# A nanobody against a fungal Inhibitor I9 domain-containing protein

The starting design is a 118-residue nanobody that rests all three of its binding loops, CDR1 to CDR3, against a largely strand-built face of its target, an Inhibitor I9 domain-containing protein from Leotiomycetes.

Target sequence: MPEFIVAVKSGLSEEEYSKAQTHAKEKGGRIVSAFDRTGIMPGFVVDFPADSVSTLESGPHVESVEPNGEMRKQ

Starting nanobody: QVQLVESGGGLVQPGGSLRLSCVDSRSLSRVVLMNWYRQAPGKERELVAALLRSGISNYADSVKGRFTISRDNAKNTVYLQMRDLKPEDTAVYYCNLLAGRNVEQSPWGQGTQVTVSS

The predicted pose of the binder on its target:
């Protein structure tokens, strides 16, 4: 499964933050790591089916989803 | 290992501007989150700006509208453009990066001193 970076709203309670991750797991994902829960850009990295990215995007409190592969030079 | 070098600090008058730079000896290709922190004497280190890999940014309320975080992948550099500087912005500024699938935090660098004084 490819990996994705999921950013969520800042200012979430621990329960709200966990709910975003739980939604991803319930839809077939595997949480790899989480970051910055109490900061200004909270999110997590998740392994998720590539053909189901819209499901991640529709998760609770989710603001963005993007691939976590190597970036091309811009 | 990972080497972050902050630069661009200095002494400026209130209302002035500075652009801080943070150079990583490694490519930014695996970066997840780029952060700027600051620490004033006698205070805890605080997060002031964050930039997600995609380019989405957010800021602490105390600096919104005055600070802009950005990056140049070709130069492996993260920037903090500071405008309308105030005495309360006086601090040592640090960048910090989270990278890879495990979101590993970079070691802290030496930081760069910003002093705002009339």
């Amino acid at each position: 499964m490819p990996e994705f970076i999921v950013a969520v709203k800042s200012g979430l309670s621990e329960e709200e933050y966990s709910k975003a991750q739980t939604h991803a797991k319930e839809k077939g994902g595997r949480i790899v790591s989480a970051f910055d829960r109490t900061g200004i850009m909270p999110g997590f990295v998740v392994d998720f089916p590539a053909d189901s990215v819209s499901t991640l995007e529709s998760g609770p409190h989710v603001e963005s989803v993007e691939p976590n592969g190597e970036m091309r030079k811009q | 290992q990972v080497q972050l070098v902050e630069s661009g600090g200095g002494l400026v008058q209130p209302g002035g501007s500075l652009r801080l730079s943070c150079v990583d000896s490694r490519s930014l290709s695996r970066v997840v989150l780029m952060n700027w922190y600051r620490q004033a004497p006698g205070k805890e280190r605080e997060l002031v700006a964050a930039l997600l890999r995609s380019g989405i940014s957010n800021y602490a309320d105390s600096v919104k509208g005055r600070f802009t975080i950005s990056r140049d992948n070709a130069k492996n550099t993260v920037y903090l453009q500071m405008r309308d500087l105030k005495p309360e912005d006086t601090a040592v500024y640090y960048c910090n990066l989270l990278a890879g699938r495990n979101v590993e935090q970079s070691p802290w660098g030496q930081g760069t001193q910003v002093t705002v004084s009339s």

All structures and binding outcomes here are computed, and none has been measured. Numbering is sequential along each chain and follows no antibody scheme.

The binder's V32, L33, L52, I56 and V103 cover a nonpolar patch formed by target I5, F35, M41 and V45, while binder L47, A50 and N58 meet target I40. Around this patch, binder R30 and R101 form salt bridges with target E3, and R101 also pairs with target D47. Binder R53 and S54 hydrogen-bond to the target's E66–G69 stretch.

Each variant makes one mutation in the running best, initially the starting design, and is compared with it.

## L52E

Problem: What happens when glutamate replaces leucine in CDR2?

Solution: The result is a large predicted loss. L52 lies against target M41, whereas the variant cannot be placed reliably on the target. Burying a charge beside methionine is probably costly. The starting design stays.

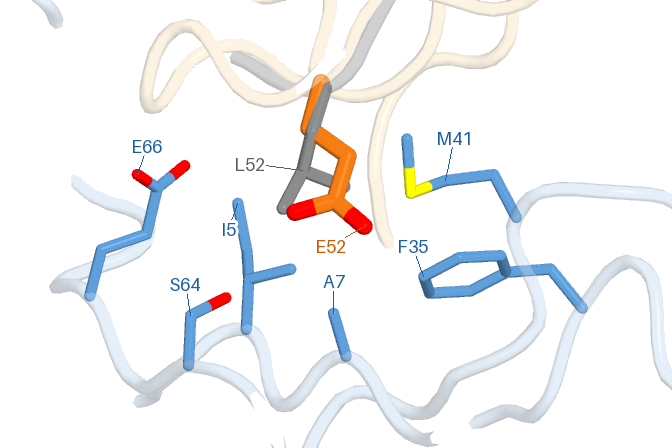
L52E overlaid on the earlier pose near target F35, M41 and E66, with the old side chain gray, the new one orange and target residues blue. Only one of the repeated predictions is pictured each time, with dashes for its possible hydrogen bonds; a bond that most other predictions lack is treated as absent in the text.

## L33H

Problem: How does histidine fare at position 33 in CDR1?

Solution: It is predicted to bind far worse. L33 nestles among target F35, D36 and M41, and histidine yields no dependable model of the complex. A rigid, polar ring likely suits this mostly greasy spot poorly.

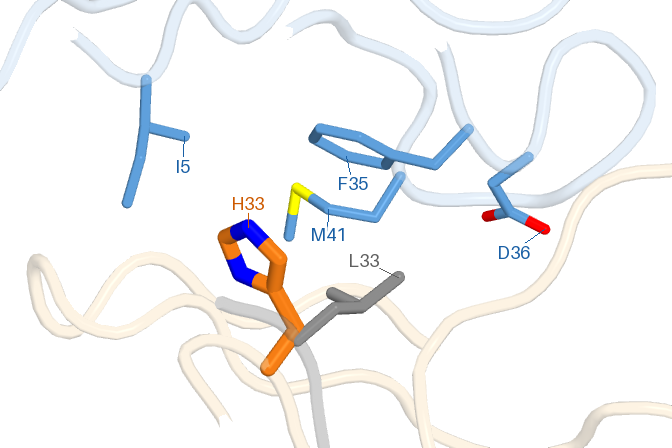
L33H overlaid on the earlier pose, with target F35, D36 and M41.

## S29I

Problem: What does exchanging a CDR1 serine for isoleucine do?

Solution: A large loss is predicted. S29 touches target E70 and makes a backbone hydrogen bond with target M71, but isoleucine only grazes target G69 and M71. Next door, binder R30 loses its hold on target E3, N68 and E70, suggesting that the branched side chain displaces the loop.

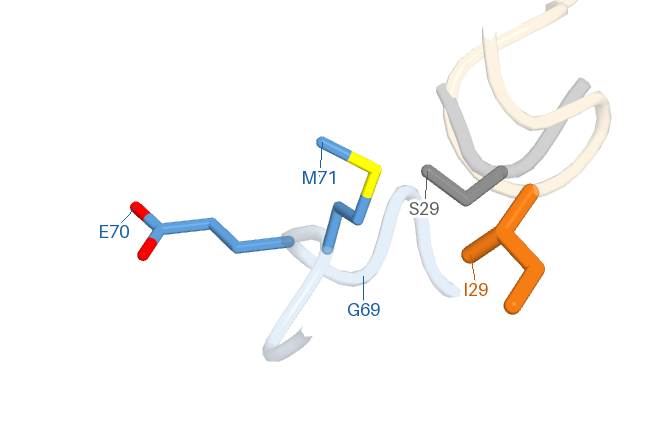
S29I with target G69, E70 and M71.

## V32A

Problem: What follows from trimming the binder's V32, in CDR1, to alanine?

Solution: The variant is predicted to bind worse. Valine touches target I5 and F35, while alanine reaches only I5. Despite new contacts from CDR2, binder S29 and R30 lose their polar links to target M71, E3 and N68. Valine may help seat the whole loop.

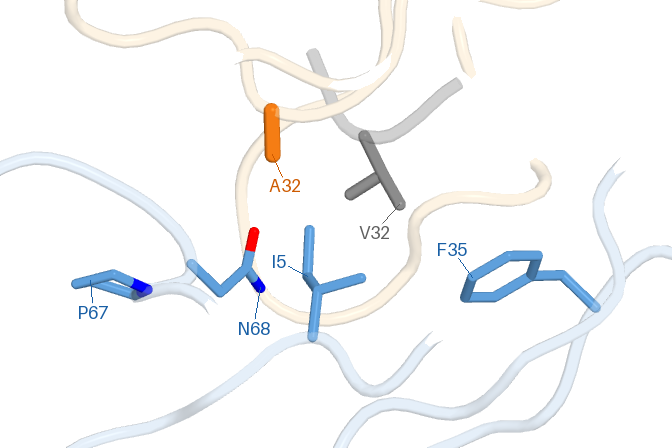
V32A with target I5, F35, P67 and N68.

## V32T

Problem: How does threonine, similar in shape to valine, do here?

Solution: This is a predicted loss. Threonine keeps target I5 and hydrogen-bonds to target N68, but gives up target F35. The same S29 and R30 links disappear as with alanine, and the new bond apparently cannot compensate.

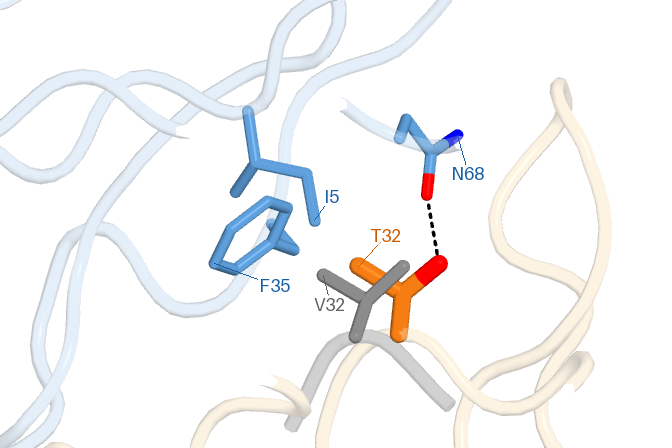
V32T with target I5, F35 and N68.

## I56L

Problem: Does it matter which isomer occupies position 56 in CDR2?

Solution: Predicted binding is about the same. Leucine leans on target M41 just as isoleucine does, so the branching seems unimportant. The starting design remains the running best.

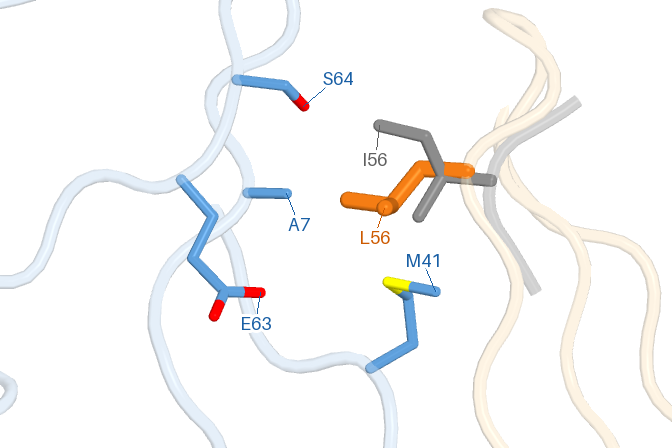
I56L with target A7, M41 and E63.

## V32I

Problem: What does an extra carbon at binder position 32 do?

Solution: It brings a predicted loss. Isoleucine still meets target I5 and F35, but binder R30 loses its bond to the target N68 backbone, and binder N58 and V103 no longer rest on target I40 and V45. The added bulk may nudge the nanobody out of place.

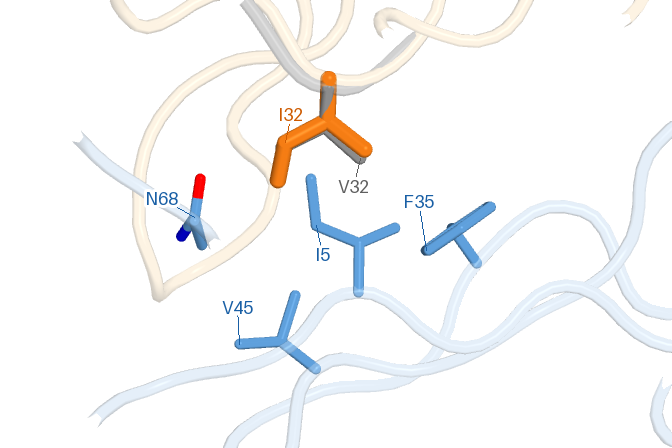
V32I with target I5, F35, V45 and N68.

## I56W

Problem: How does tryptophan fare at position 56?

Solution: The nanobody is predicted to bind worse. The ring keeps target M41 and extends to target A7 and E63. Binder A50 also gains M41, while N58 loses its close fit with target I40. These contacts do not clearly explain the loss, but touching more surface is no guarantee of a gain.

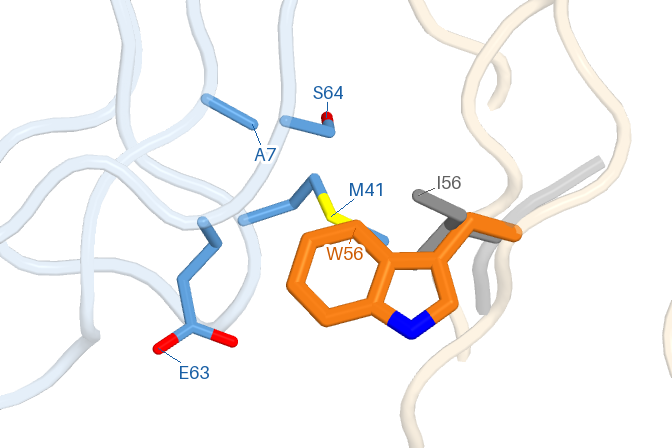
I56W with target A7, M41 and E63.

## L52A

Problem: What happens when L52 shrinks to alanine?

Solution: The predicted loss is large. Alanine still touches target M41, yet binder R30 and L33 part from target E70 and D36, and S54 loses a hydrogen bond to target E66. Leucine's volume probably supports the surrounding interface.

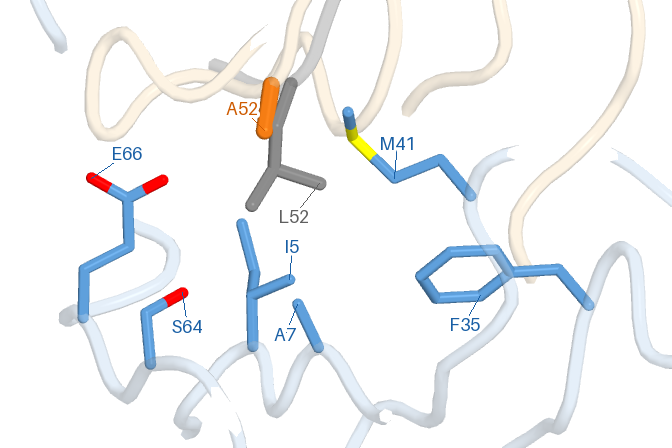
L52A with target I5, F35, M41 and E66.

## R101D

Problem: What does reversing a charge in CDR3 do?

Solution: This variant is predicted to bind much worse. R101 pairs with target E3 and D47, lies against target V32 and bonds through its backbone to target S33. With aspartate, no trustworthy pose emerges, plausibly because the target's acids repel it.

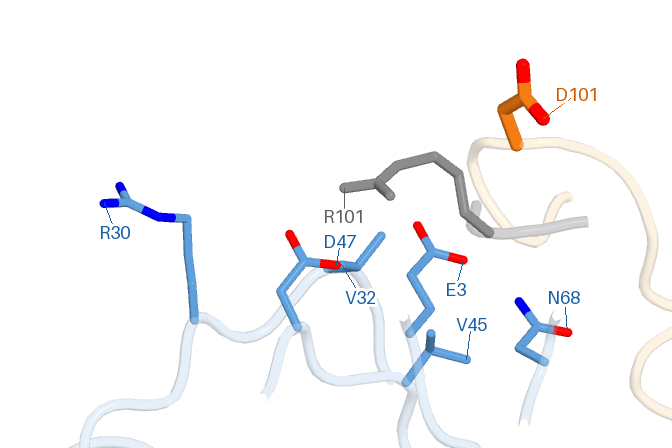
R101D with target E3, R30, V32 and D47.

## S54N

Problem: How does asparagine compare with serine at position 54 in CDR2?

Solution: It gives a predicted gain. Asparagine keeps serine's backbone and side-chain hydrogen bonds to target E66 and also fits closely against that residue. Elsewhere, binder A50 reaches target M41, and the binder G100 backbone bonds to target N68. The longer polar group may settle the loops more snugly. S54N is carried forward in the new running best.

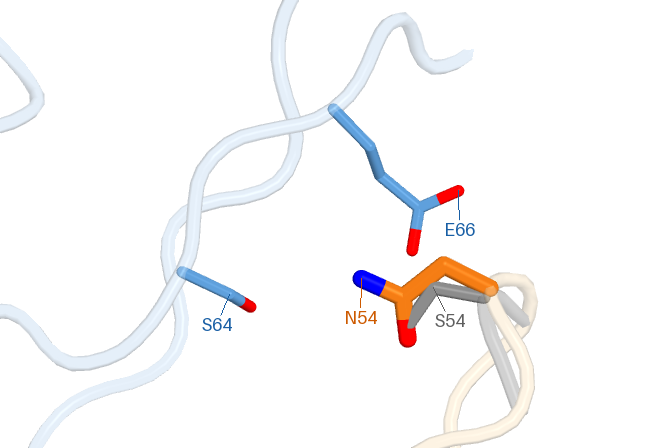
S54N with target S64 and E66.

## V32L

Problem: With N54 in place, what does leucine do at binder position 32?

Solution: A large predicted loss follows. Leucine retains target I5 and F35, but binder R30 loses its salt bridge to target E3, and binder L33 and L52 separate from target D36 and M41. Given the earlier substitutions, the site appears to need both valine's size and its nonpolar character.

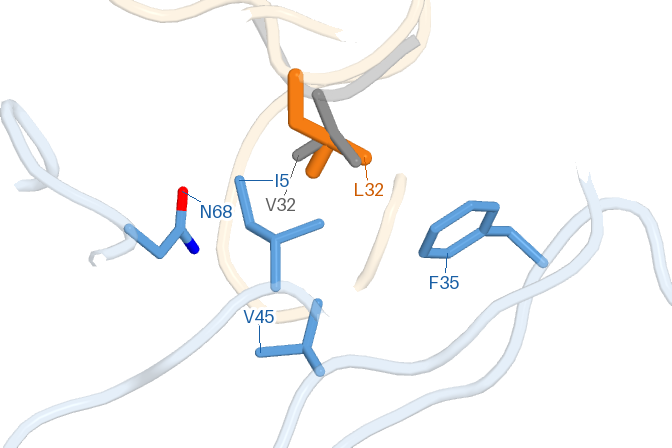
V32L with target I5, F35, V45 and N68.

## L52V

Problem: How does valine serve at position 52?

Solution: It is predicted to bind far worse. In the running best, L52 spans target F35 and M41, while valine reaches only M41. Binder N54 trades a bond to target E66 for one to target S64, and the salt bridge from binder R30 to target E3 breaks. Like alanine, valine seems too short.

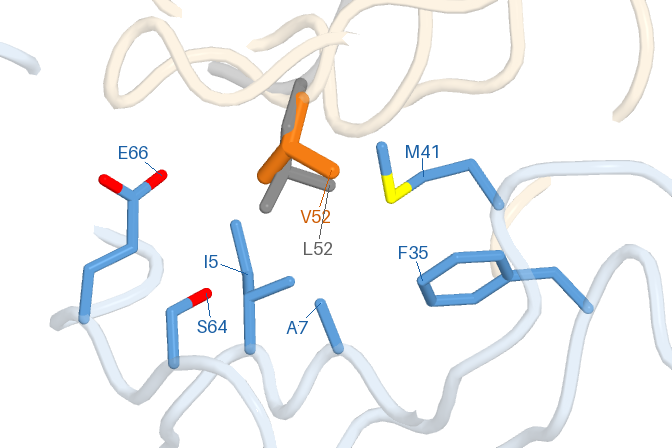
L52V with target F35, M41, S64 and E66.

## N54H

Problem: What happens when N54 becomes histidine?

Solution: The prediction is a large loss. Histidine preserves asparagine's contacts with target E66, although binder G100 loses its bond to target N68. So small a change in contacts leaves the size of the loss unexplained.

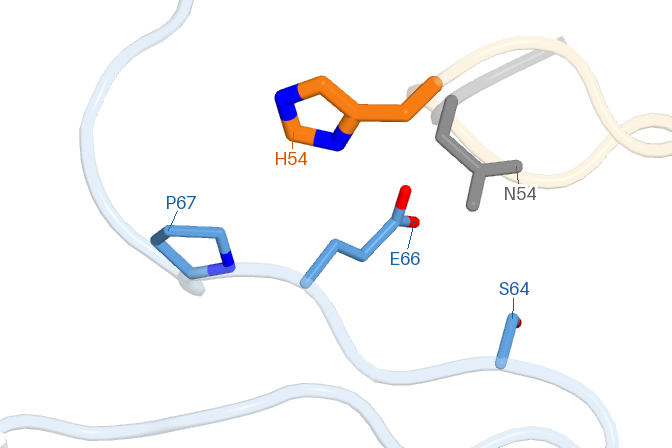
N54H with target S64, E66 and P67.

## R101Y

Problem: How does an uncharged aromatic residue do at position 101?

Solution: It is predicted to bind much worse. Tyrosine merely brushes target E3, giving up arginine's salt bridges to E3 and D47 and its backbone bond to target S33. Binder G100 and V103 also let go of target N68 and F35. Together with R101D, this suggests that the site needs a positive charge.

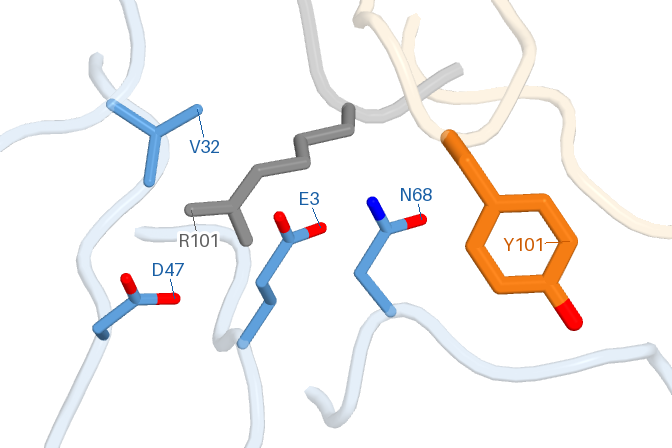
R101Y with target E3, V32 and D47.

## I56R

Problem: What does arginine do at position 56?

Solution: The variant is predicted to bind better. The side chain leaves target M41 to lie along target E63 and form a salt bridge with it. Binder N54 adds a hydrogen bond to target S64, while A50 loses M41. Tryptophan also reached E63, so the charge pairing is the likely advantage. I56R joins S54N in the running best.

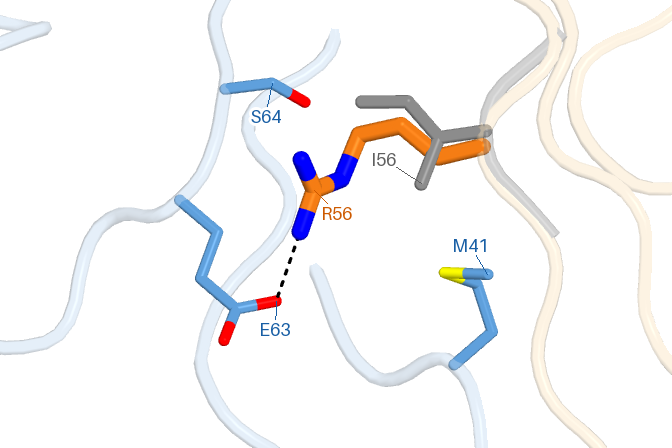
I56R with target M41, E63 and S64.

## G100P

Problem: What follows from exchanging a flexible CDR3 glycine for proline?

Solution: The outcome is a large predicted loss. Glycine's backbone bonds to target N68, whereas proline bonds to target S33 and touches target V45. Binder R101 loses its own S33 bond, and binder R30 its salt bridge to target E3. Proline restricts the backbone and lacks an amide hydrogen, which probably rearranges the loop.

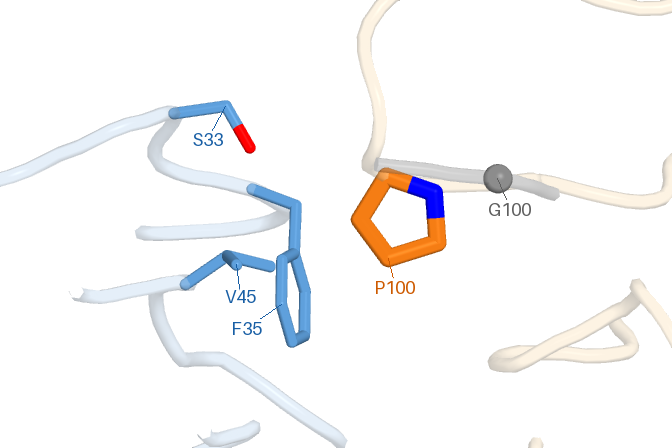
G100P with the old binder overlaid on the new pose, beside target S33, F35 and V45.

## L52Y

Problem: How does tyrosine fare at position 52?

Solution: It is predicted to bind far worse. Leucine's fit against target F35 and M41 gives way to a complex that cannot be modelled with confidence. The ring may be too bulky here.

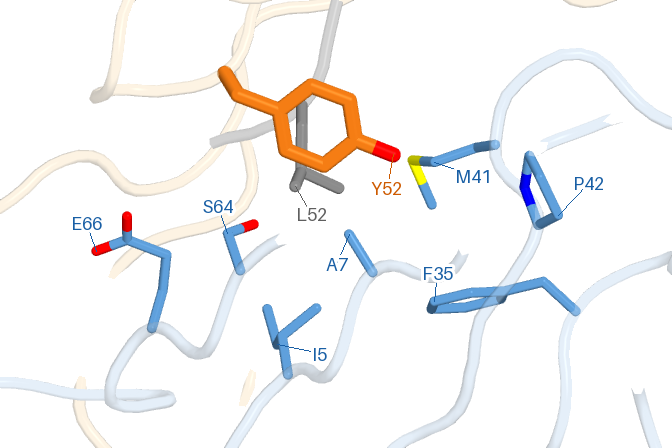
L52Y with target F35, M41, P42 and E66.

## V103R

Problem: What does arginine do at position 103 in CDR3?

Solution: A large loss is predicted. V103 sits against target S33, F35 and V45, and the arginine variant finds no reliable placement. This mostly nonpolar spot probably offers neither room nor a partner for a long, charged side chain.

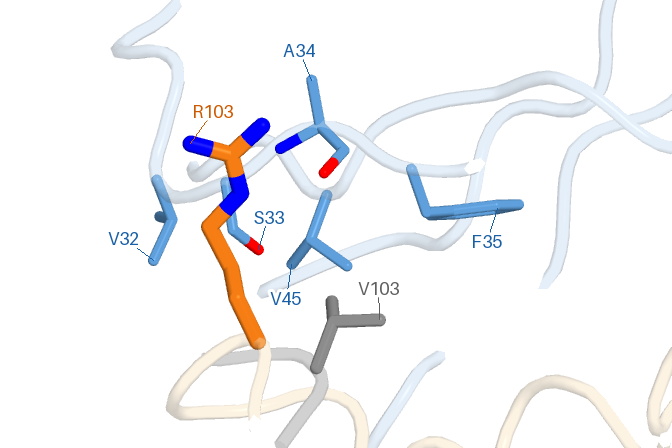
V103R overlaid on the earlier pose, with target S33, F35 and V45.

## The resulting design

The best design overall carries S54N and I56R. It is predicted to bind better than the start, with moderate confidence in the modelled interface.

Final nanobody: QVQLVESGGGLVQPGGSLRLSCVDSRSLSRVVLMNWYRQAPGKERELVAALLRNGRSNYADSVKGRFTISRDNAKNTVYLQMRDLKPEDTAVYYCNLLAGRNVEQSPWGQGTQVTVSS

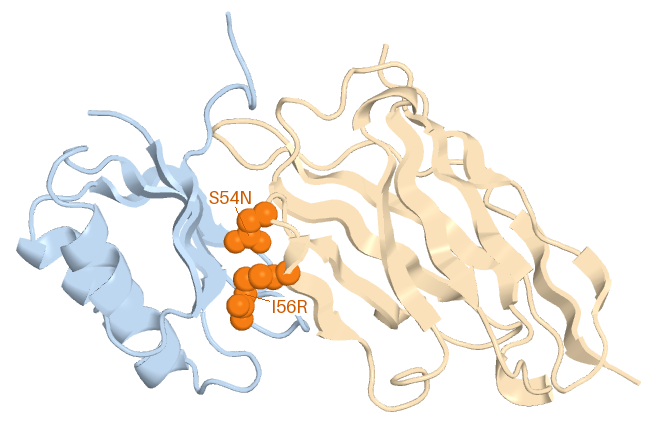
The whole final complex, with the target pale blue, the binder pale orange and the changed side chains, N54 and R56, as orange spheres.

## What this target wants from a binder

The predictions favor a closely fitted nonpolar center. Binder V32, L33, L52 and V103 cover target I5, F35, M41 and V45, and every replacement tried at these positions lowers predicted binding. At 32 and 52, even other aliphatic residues fare worse.

Around that center, the predictions favor polar partners for the target's acids: arginine at 101 for E3 and D47, arginine at 56 for E63, and asparagine at 54 for E66 and S64. Binder R30 and R53 also pair with target E3 and E66, though neither is tested by mutation.

The models favor keeping serine at 29 and glycine at 100, where isoleucine and proline appear to disturb the loops. They argue against charge or polar groups in the nonpolar center, an acidic or neutral aromatic residue at 101, and the rings tried at 33, 52, 54 and 56.